# Side-chain replacements in a nanobody directed at a DUF3703 protein

The target is a DUF3703 domain-containing protein from Sphingomonadaceae.

Target sequence: MITSTAKPLTRTIVAPLLRDQYRLFRESSRTGDEAAAWRALEWEHILSQPYMGAHLASHWHMFRYAIELGDSREAAGQVVRFLLVPLGSLTGRLPAGNNGRARVSAFDPMPMPEGLAVLIEAARSAAERDA

Starting nanobody, numbered sequentially along its chain: QVQLVESGGGLVRTGGSLRLSCAASGSIFLDGIVKWYRQAPGLQREWIATIIGYDYVVYASSVEGRFTGSRENEETVYLYLNNLEPEDTAVYYCEVLDYVNGKKYWGQGTQVTVSS

Predicted complex (target, then binder):
Amino acid sequence: MITSTAKPLTRTIVAPLLRDQYRLFRESSRTGDEAAAWRALEWEHILSQPYMGAHLASHWHMFRYAIELGDSREAAGQVVRFLLVPLGSLTGRLPAGNNGRARVSAFDPMPMPEGLAVLIEAARSAAERDA
Amino acid sequence: QVQLVESGGGLVRTGGSLRLSCAASGSIFLDGIVKWYRQAPGLQREWIATIIGYDYVVYASSVEGRFTGSRENEETVYLYLNNLEPEDTAVYYCEVLDYVNGKKYWGQGTQVTVSS
């Protein structure tokens, strides 16, 4: 007997969530709320990891923001992370919950943020109704 | 402080249409899961729609096919009410769950009255 599982997250399901996190980043950076801006970019990264194009864009967004803030260590780390994306995609090394920040190892899994888990479950439930 | 304002209600004949809006001061829809509810006099509040991002709207069976939810932008969400019936008469509320901080926000509601 095969147990029923929730419908997996596809690019179509994830795309509006990615857009929402990027919009939150833009609003938070515009108002000077650096903590909220980085949180939004980190959540964008977590959501983007299975999709090479979105994953690359996530690191590009972090790089741009690090430059804006004058954070040279973060900016340099984002260049490295950007270059590692194809390797992660080809090898399947996409650590769950990794926030994408330069000071975190590219290979370390991290706990899923509670609010992001809520958002993901809402999106999954909506996809099940549409199917 | 964030404030939620519903608008667009009014009096309409059976078979008519209205567009409700839910507008926020601030950016709560960027972090928001938006739900529409209604409450008719003497009845319990009824969930009618949930809007997630731009692409996903889930409806209660009582309104499916007649109501359409959509997001206009980061500050405004709409609920289109079509083929209205007297049973749709209620105060309509939007609720936003800010999934970052876990807070819920409600507006004051907007009255919809459907006459025969």
């Amino acid at each position: 007997m095969i147990t029923s599982t929730a419908k997996p997250l596809t690019r179509t399901i994830v795309a509006p969530l990615l857009r929402d996190q990027y919009r939150l980043f833009r609003e938070s950076s515009r108002t000077g709320d650096e903590a909220a801006a980085w949180r939004a970019l980190e959540w964008e990264h977590i959501l983007s990891q299975p999709y090479m194009g979105a994953h690359l864009a996530s690191h590009w967004h972090m790089f741009r923001y690090a430059i804006e803030l004058g954070d040279s260590r973060e900016a340099a780390g984002q260049v490295v992370r950007f270059l590692l994306v194809p390797l992660g995609s080809l090898t399947g090394r996409l650590p769950a919950g990794n926030n994408g920040r330069a000071r975190v190892s590219a290979f370390d899994p991290m706990p899923m943020p509670e609010g992001l888990a809520v958002l993901i479950e809402a999106a999954r439930s909506a996809a099940e109704r549409d199917a | 402080q964030v404030q939620l304002v519903e608008s667009g209600g009014g009096l309409v004949r059976t078979g008519g249409s209205l567009r409700l809006s839910c507008a926020a001061s601030g950016s709560i829809f960027l972090d928001g899961i938006v739900k529409w509810y209604r409450q008719a006099p003497g009845l319990q509040r009824e969930w009618i729609a949930t809007i997630i991002g731009y692409d996903y709207v889930v409806y209660a069976s009582s309104v499916e096919g007649r109501f359409t939810g959509s997001r206009e932008n980061e500050e405004t969400v709409y609920l289109y009410l079509n083929n209205l019936e007297p049973e749709d008469t209620a105060v309509y509320y939007c609720e936003v769950l800010d999934y970052v901080n876990g807070k819920k926000y409600w507006g004051q509601g907007t009255q919809v009255t459907v006459s025969s």

All structures and changes in binding described here are computational predictions, unconfirmed by measurement.

## Step 1: Tyr99Val

Tyr99, in the binder's CDR3, hydrogen-bonds to target Gln21 and rests against Trp43 and Leu119. Introduced into the starting design, Tyr99Val produces a large predicted gain in binding. Valine gives up the hydrogen bond and sits against target Trp43 and Gly115, while binder Leu30 and Asp55 gain contact with target Asp20 and Pro16, respectively. A compact side chain may let the binder settle closer to the target's helices. This variant becomes the parent, the best design so far and the basis for further replacements.

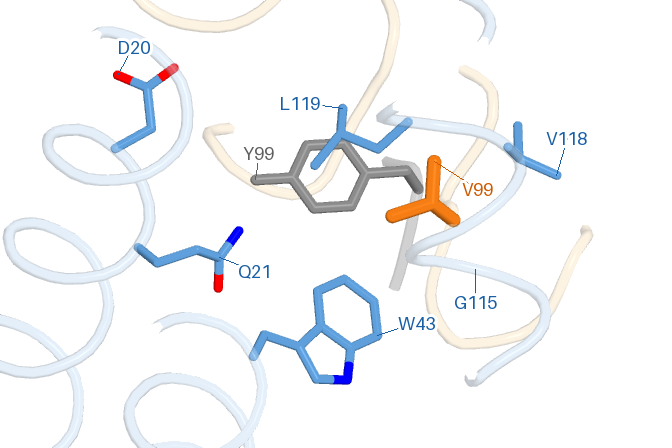
Tyr99Val, with the old side chain in gray, the new one in orange, and target residues including Gln21, Trp43 and Gly115 in blue. Throughout, dashed lines are the polar contacts of just the one model drawn; the discussion ignores those that don't recur across predictions.

## Step 2: Leu30Arg

Leu30, in CDR1, lies against target Asp20, Arg23 and Leu24. Leu30Arg is predicted to be an improvement. Arginine keeps only the Leu24 contact, but binder Ile33 now reaches target Val118 and Ala122, framework Trp47 meets target Ala126, and binder Asp55 no longer crowds the like-charged target Asp20. Since the arginine forms no salt bridge, the benefit may be indirect. The replacement is carried forward.

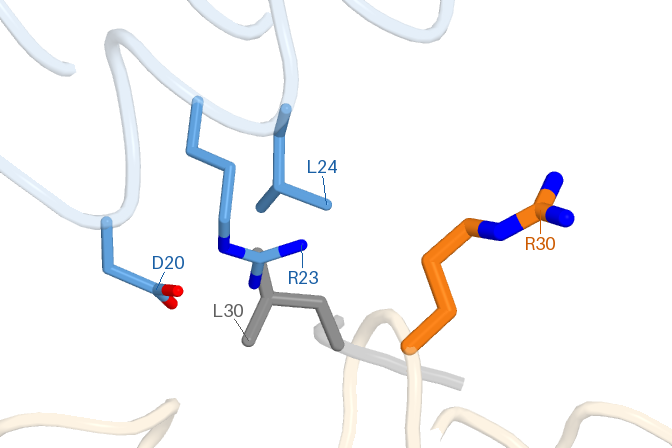
Leu30Arg beside target Asp20, Arg23 and Leu24.

## Step 3: Tyr54Phe

Tyr54, in CDR2, leans on target Arg23. The binder with Tyr54Phe is predicted to underperform the parent. Phenylalanine still meets Arg23, so the contacts do not explain the loss, although the hydroxyl may suit these charged surroundings. Tyrosine stays.

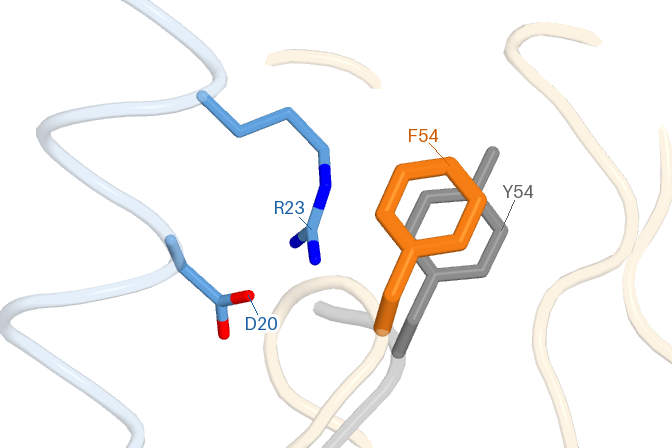
Tyr54Phe beside target Asp20 and Arg23.

## Step 4: Ile52Leu

Ile52, in CDR2, fits against a hydrophobic patch formed by target Leu17, Leu119 and Ala123. With Ile52Leu, the binder is expected to bind much less tightly. Leucine touches target Ala122 and Ala123 but leaves Leu17 and Leu119, and binder Trp47 and Thr50 lose target Ala126. Because the side chains are isomers, the position of the branch probably matters. The parent is retained.

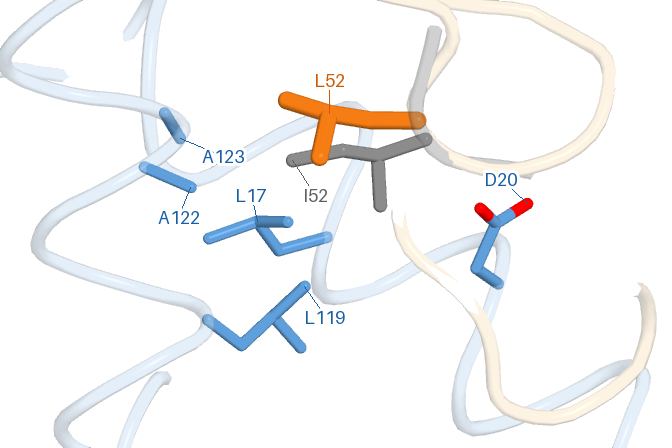
Ile52Leu among target Leu17, Leu119, Ala122 and Ala123.

## Step 5: Tyr56Trp

Tyr56, in CDR2, contacts target Ile13, Pro16 and Ala123 and hydrogen-bonds to the Ala123 backbone. The computed effect of Tyr56Trp is a much looser hold. Tryptophan spreads onto target Leu17, Ala126 and Ala127 but lacks the hydrogen bond, and binder Trp47 and Thr50 part from target Ala126. The larger ring appears to gain its contacts at its neighbors' expense, and it is not kept.

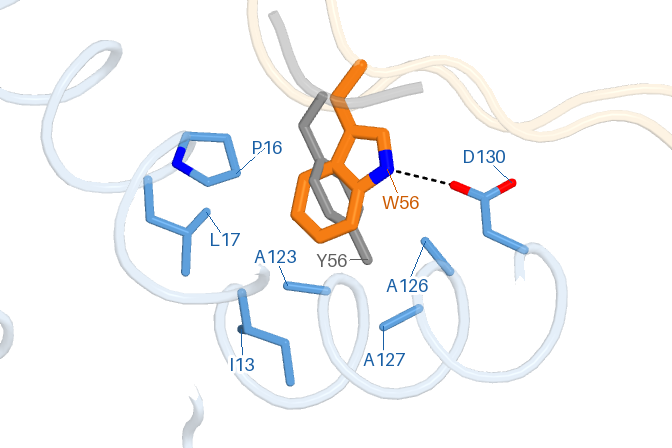
Tyr56Trp among target Ile13, Pro16, Leu17, Ala123, Ala126 and Ala127.

## Step 6: Gly53Asn

Gly53, in CDR2, only grazes target Asp20 and Arg23. In the parent, Gly53Asn produces a large predicted loss in binding. Asparagine presses on Asp20, while binder Ile33 loses target Ala122 and binder Trp47 and Thr50 lose target Ala126. The added side chain may shift the binder on the helices. Glycine is retained.

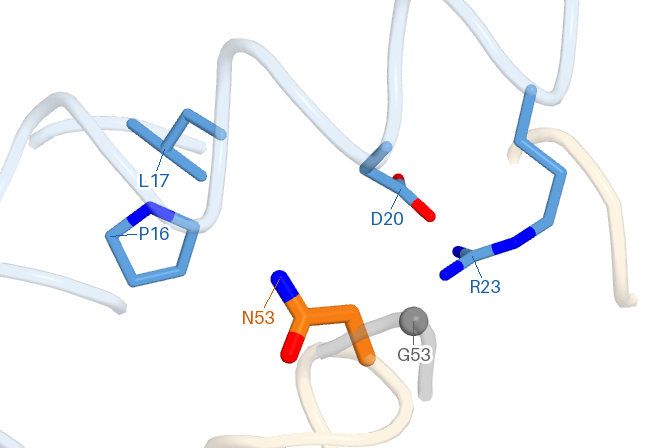
Gly53Asn near target Pro16, Leu17, Asp20 and Arg23.

## Step 7: Val99Trp

Binder Val99 sits against target Trp43 and Gly115. Val99Trp is predicted to be a severe impairment. The variant cannot be placed reliably on the target, so its contacts are unknown. Both tyrosine and tryptophan fare far worse than valine, suggesting little room for a large ring. Valine stays.

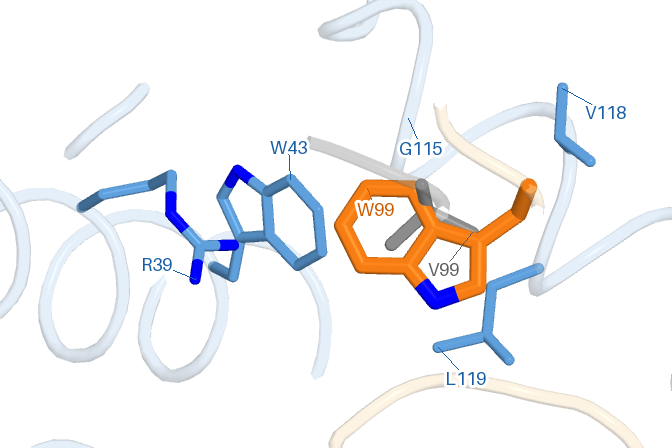
Val99Trp near target Arg39, Trp43, Gly115 and Leu119.

## Step 8: Gly53Ser

Gly53Ser adds a small polar side chain where the binder's glycine skims target Asp20 and Arg23. The variant is predicted to fall far short of the parent and is set aside. Serine contacts Asp20, but binder Ile33 loses target Val118 and Ala122, and binder Trp47 loses target Ala126. Even this modest addition seems to disturb the fit.

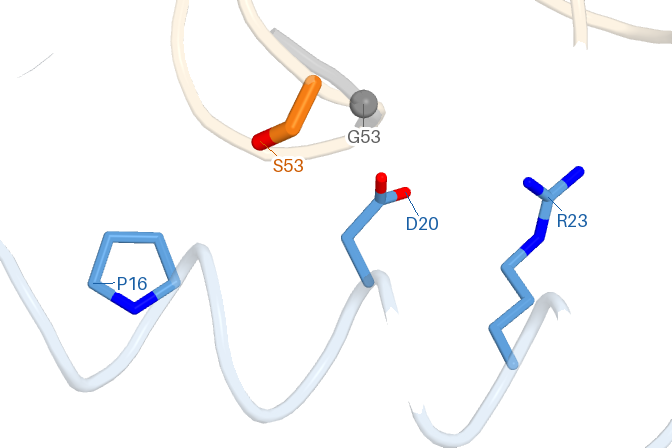
Gly53Ser near target Pro16, Asp20 and Arg23.

## Step 9: Gly53Trp

Gly53Trp puts a large aromatic ring at the same binder position, in place of glycine's faint contact with target Asp20 and Arg23. Binding is expected to be far weaker. No dependable bound arrangement emerges, which is consistent with a shortage of space. The parent is unchanged.

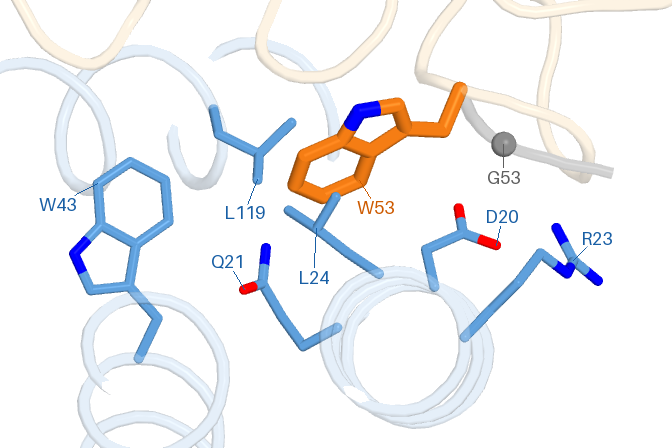
Gly53Trp with target Asp20, Gln21, Arg23, Leu24 and Trp43.

## Step 10: Gly53Glu

Gly53Glu introduces a negative charge where binder Gly53 brushes target Asp20 and Arg23. The predicted hold is much looser, and the complex cannot be modelled with confidence. Repulsion from Asp20 could contribute, but neutral replacements also do badly, so crowding or a need for glycine's backbone flexibility is the likelier cause. Glycine remains.

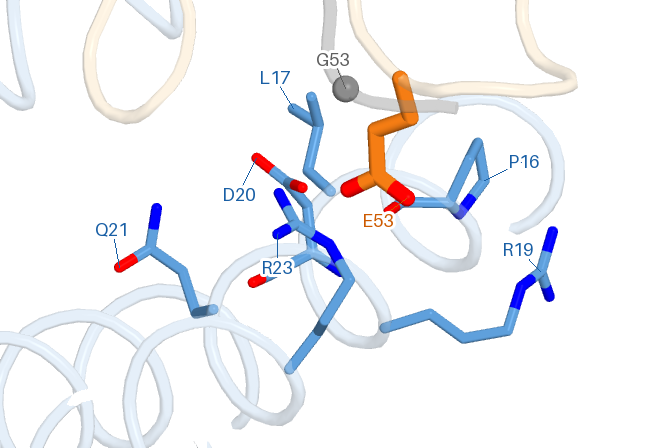
Gly53Glu, laid onto the parent's pose, near target Arg19, Asp20 and Arg23.

## Step 11: Ile52Asn

Binder Ile52 covers target Leu17, Leu119 and Ala123. Introducing Ile52Asn produces a large computed loss in binding and leaves the binder's placement uncertain. An amide is probably a poor match for this patch, whose side chains offer no hydrogen-bond partners. The replacement is dropped.

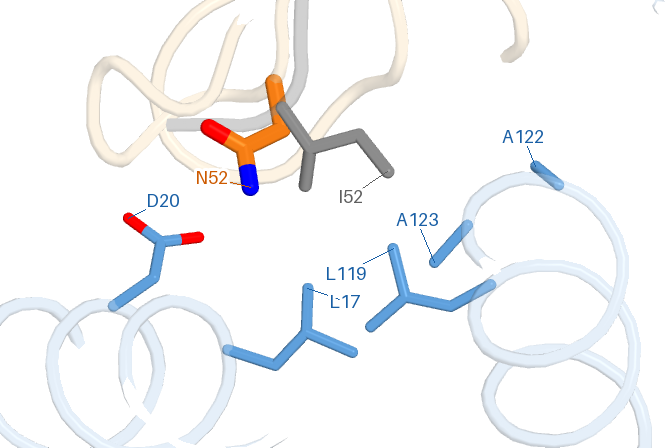
Ile52Asn, laid onto the parent's pose, among target Leu17, Leu119 and Ala123.

## Step 12: Tyr56Thr

Binder Tyr56 spans target Ile13, Pro16 and Ala123, bonding to the backbone of the last. Tyr56Thr is a predicted impairment. Threonine makes only glancing contact with target Pro16 and Ala126. Although it has a hydroxyl, it seems too short to reproduce the hydrogen bond or the ring's packing. Tyrosine is retained.

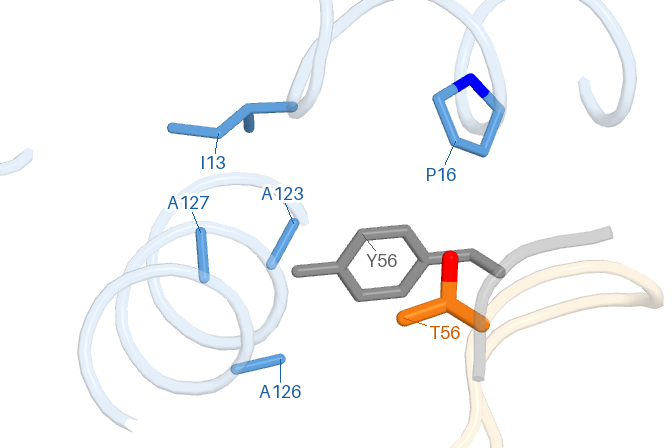
Tyr56Thr near target Ile13, Pro16, Ala123 and Ala126.

## Step 13: Ile52Tyr

Ile52Tyr enlarges the binder side chain that meets target Leu17, Leu119 and Ala123. This variant is predicted to underperform the parent by a wide margin, and no trustworthy model of its complex is obtained. Together with leucine and asparagine, tyrosine suggests that the patch selects for isoleucine's shape as well as its nonpolar character. Isoleucine stays.

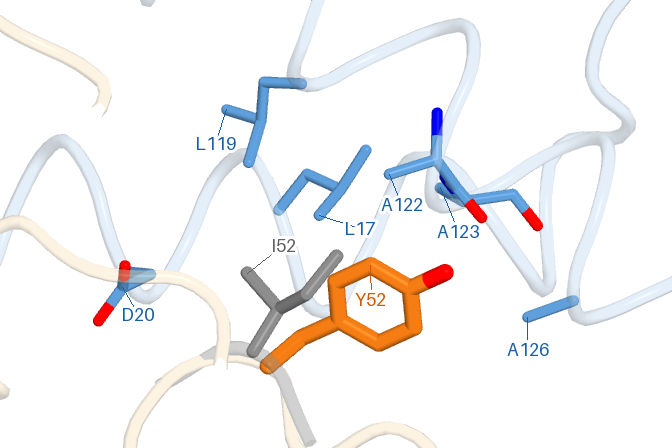
Ile52Tyr, laid onto the parent's pose, among target Leu17, Leu119, Ala122 and Ala123.

## Step 14: Leu97Met

Leu97, in CDR3, scarcely reaches target Val118. With Leu97Met, the binder is expected to bind about as tightly as before. Methionine makes fuller contact with Val118, but the cost of ordering a more flexible chain may offset this. The parent keeps leucine.

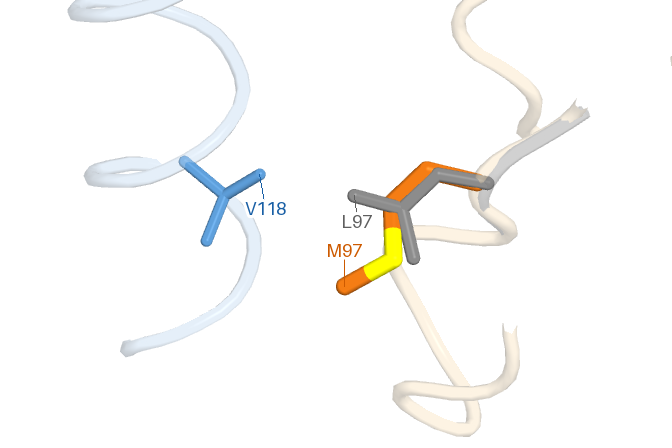
Leu97Met beside target Val118.

## Step 15: Asp31Tyr

Asp31, in CDR1, forms a salt bridge with target Arg39 in the starting design, but in the parent it merely brushes target Leu24. The computed effect of Asp31Tyr is a tighter hold. Tyrosine lies against Leu24 and hydrogen-bonds to Arg39, so its ring and hydroxyl probably serve the nonpolar and polar parts of this surface together. This variant becomes the parent.

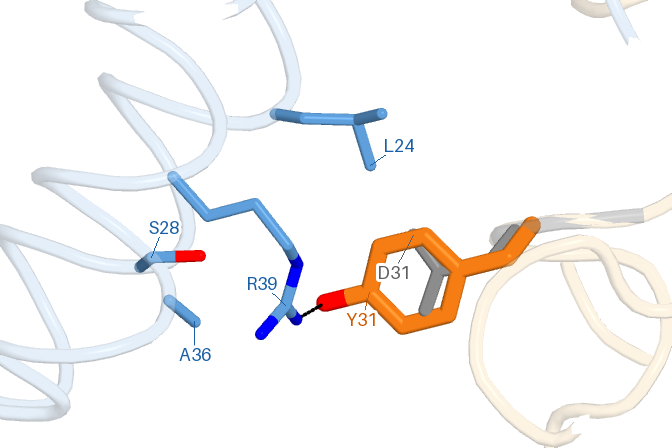
Asp31Tyr among target Leu24, Ser28, Ala36 and Arg39.

## Step 16: Tyr56Leu

Binder Tyr56 still contacts target Ile13, Pro16 and Ala123 and bonds to the Ala123 backbone. Introduced into the new parent, Tyr56Leu produces a large predicted loss in binding. Leucine keeps only the packing against Ala123, and binder Ile52 loses target Leu17. As with tryptophan and threonine, the hydrogen bond disappears and binder Trp47 and Thr50 leave target Ala126, suggesting that tyrosine helps position this whole region. The replacement is not adopted.

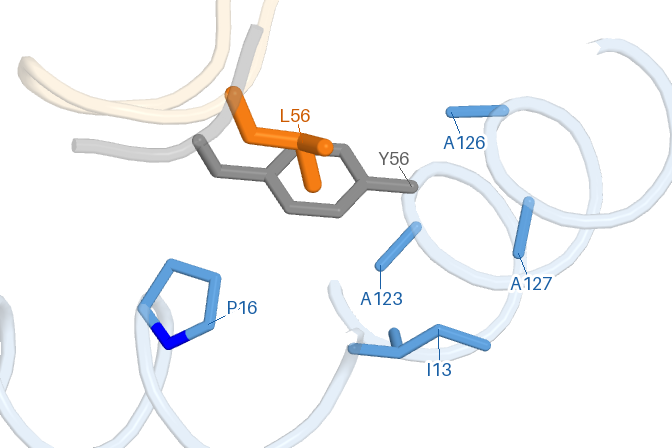
Tyr56Leu near target Ile13, Pro16, Ala123 and Ala126.

## The Leu30Arg/Asp31Tyr/Tyr99Val design

The best design overall carries Leu30Arg/Asp31Tyr/Tyr99Val and is predicted to bind far better than the starting nanobody.

Final sequence: QVQLVESGGGLVRTGGSLRLSCAASGSIFRYGIVKWYRQAPGLQREWIATIIGYDYVVYASSVEGRFTGSRENEETVYLYLNNLEPEDTAVYYCEVLDVVNGKKYWGQGTQVTVSS

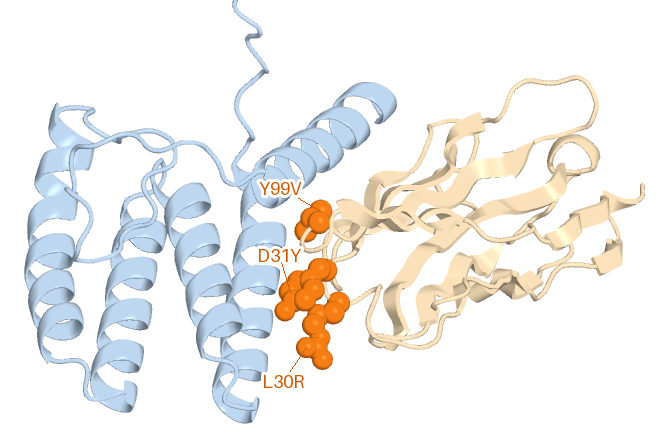
The whole final complex, with the target in pale blue, the binder in pale orange and the side chains that differ from the start as orange spheres.

The interface is modelled with confidence, and the predictions favor a closely fitted CDR2 at its center. They call for isoleucine at binder position 52 against target Leu17, Leu119 and Ala123, glycine at 53 opposite target Asp20, and tyrosine at 56 for both ring packing and a bond to the target's Ala123 backbone. Tyrosine is also preferred to phenylalanine at 54, beside target Arg23. Binder Asp55 pairs with target Arg19, and binder Ile33, Trp47, Thr50 and Val58 line the target helix from Val118 to Arg129, although these positions are untested.

In the other loops, the predictions favor a compact nonpolar residue at binder position 99 against target Trp43, and a tyrosine at 31 that reaches target Leu24 and Arg39. Arginine is preferred to leucine at 30 for less certain reasons, while 97 accepts leucine or methionine. They disfavor large rings at 99, side chains at 53, and changes of shape at 52 or 56, even when a replacement adds contacts of its own.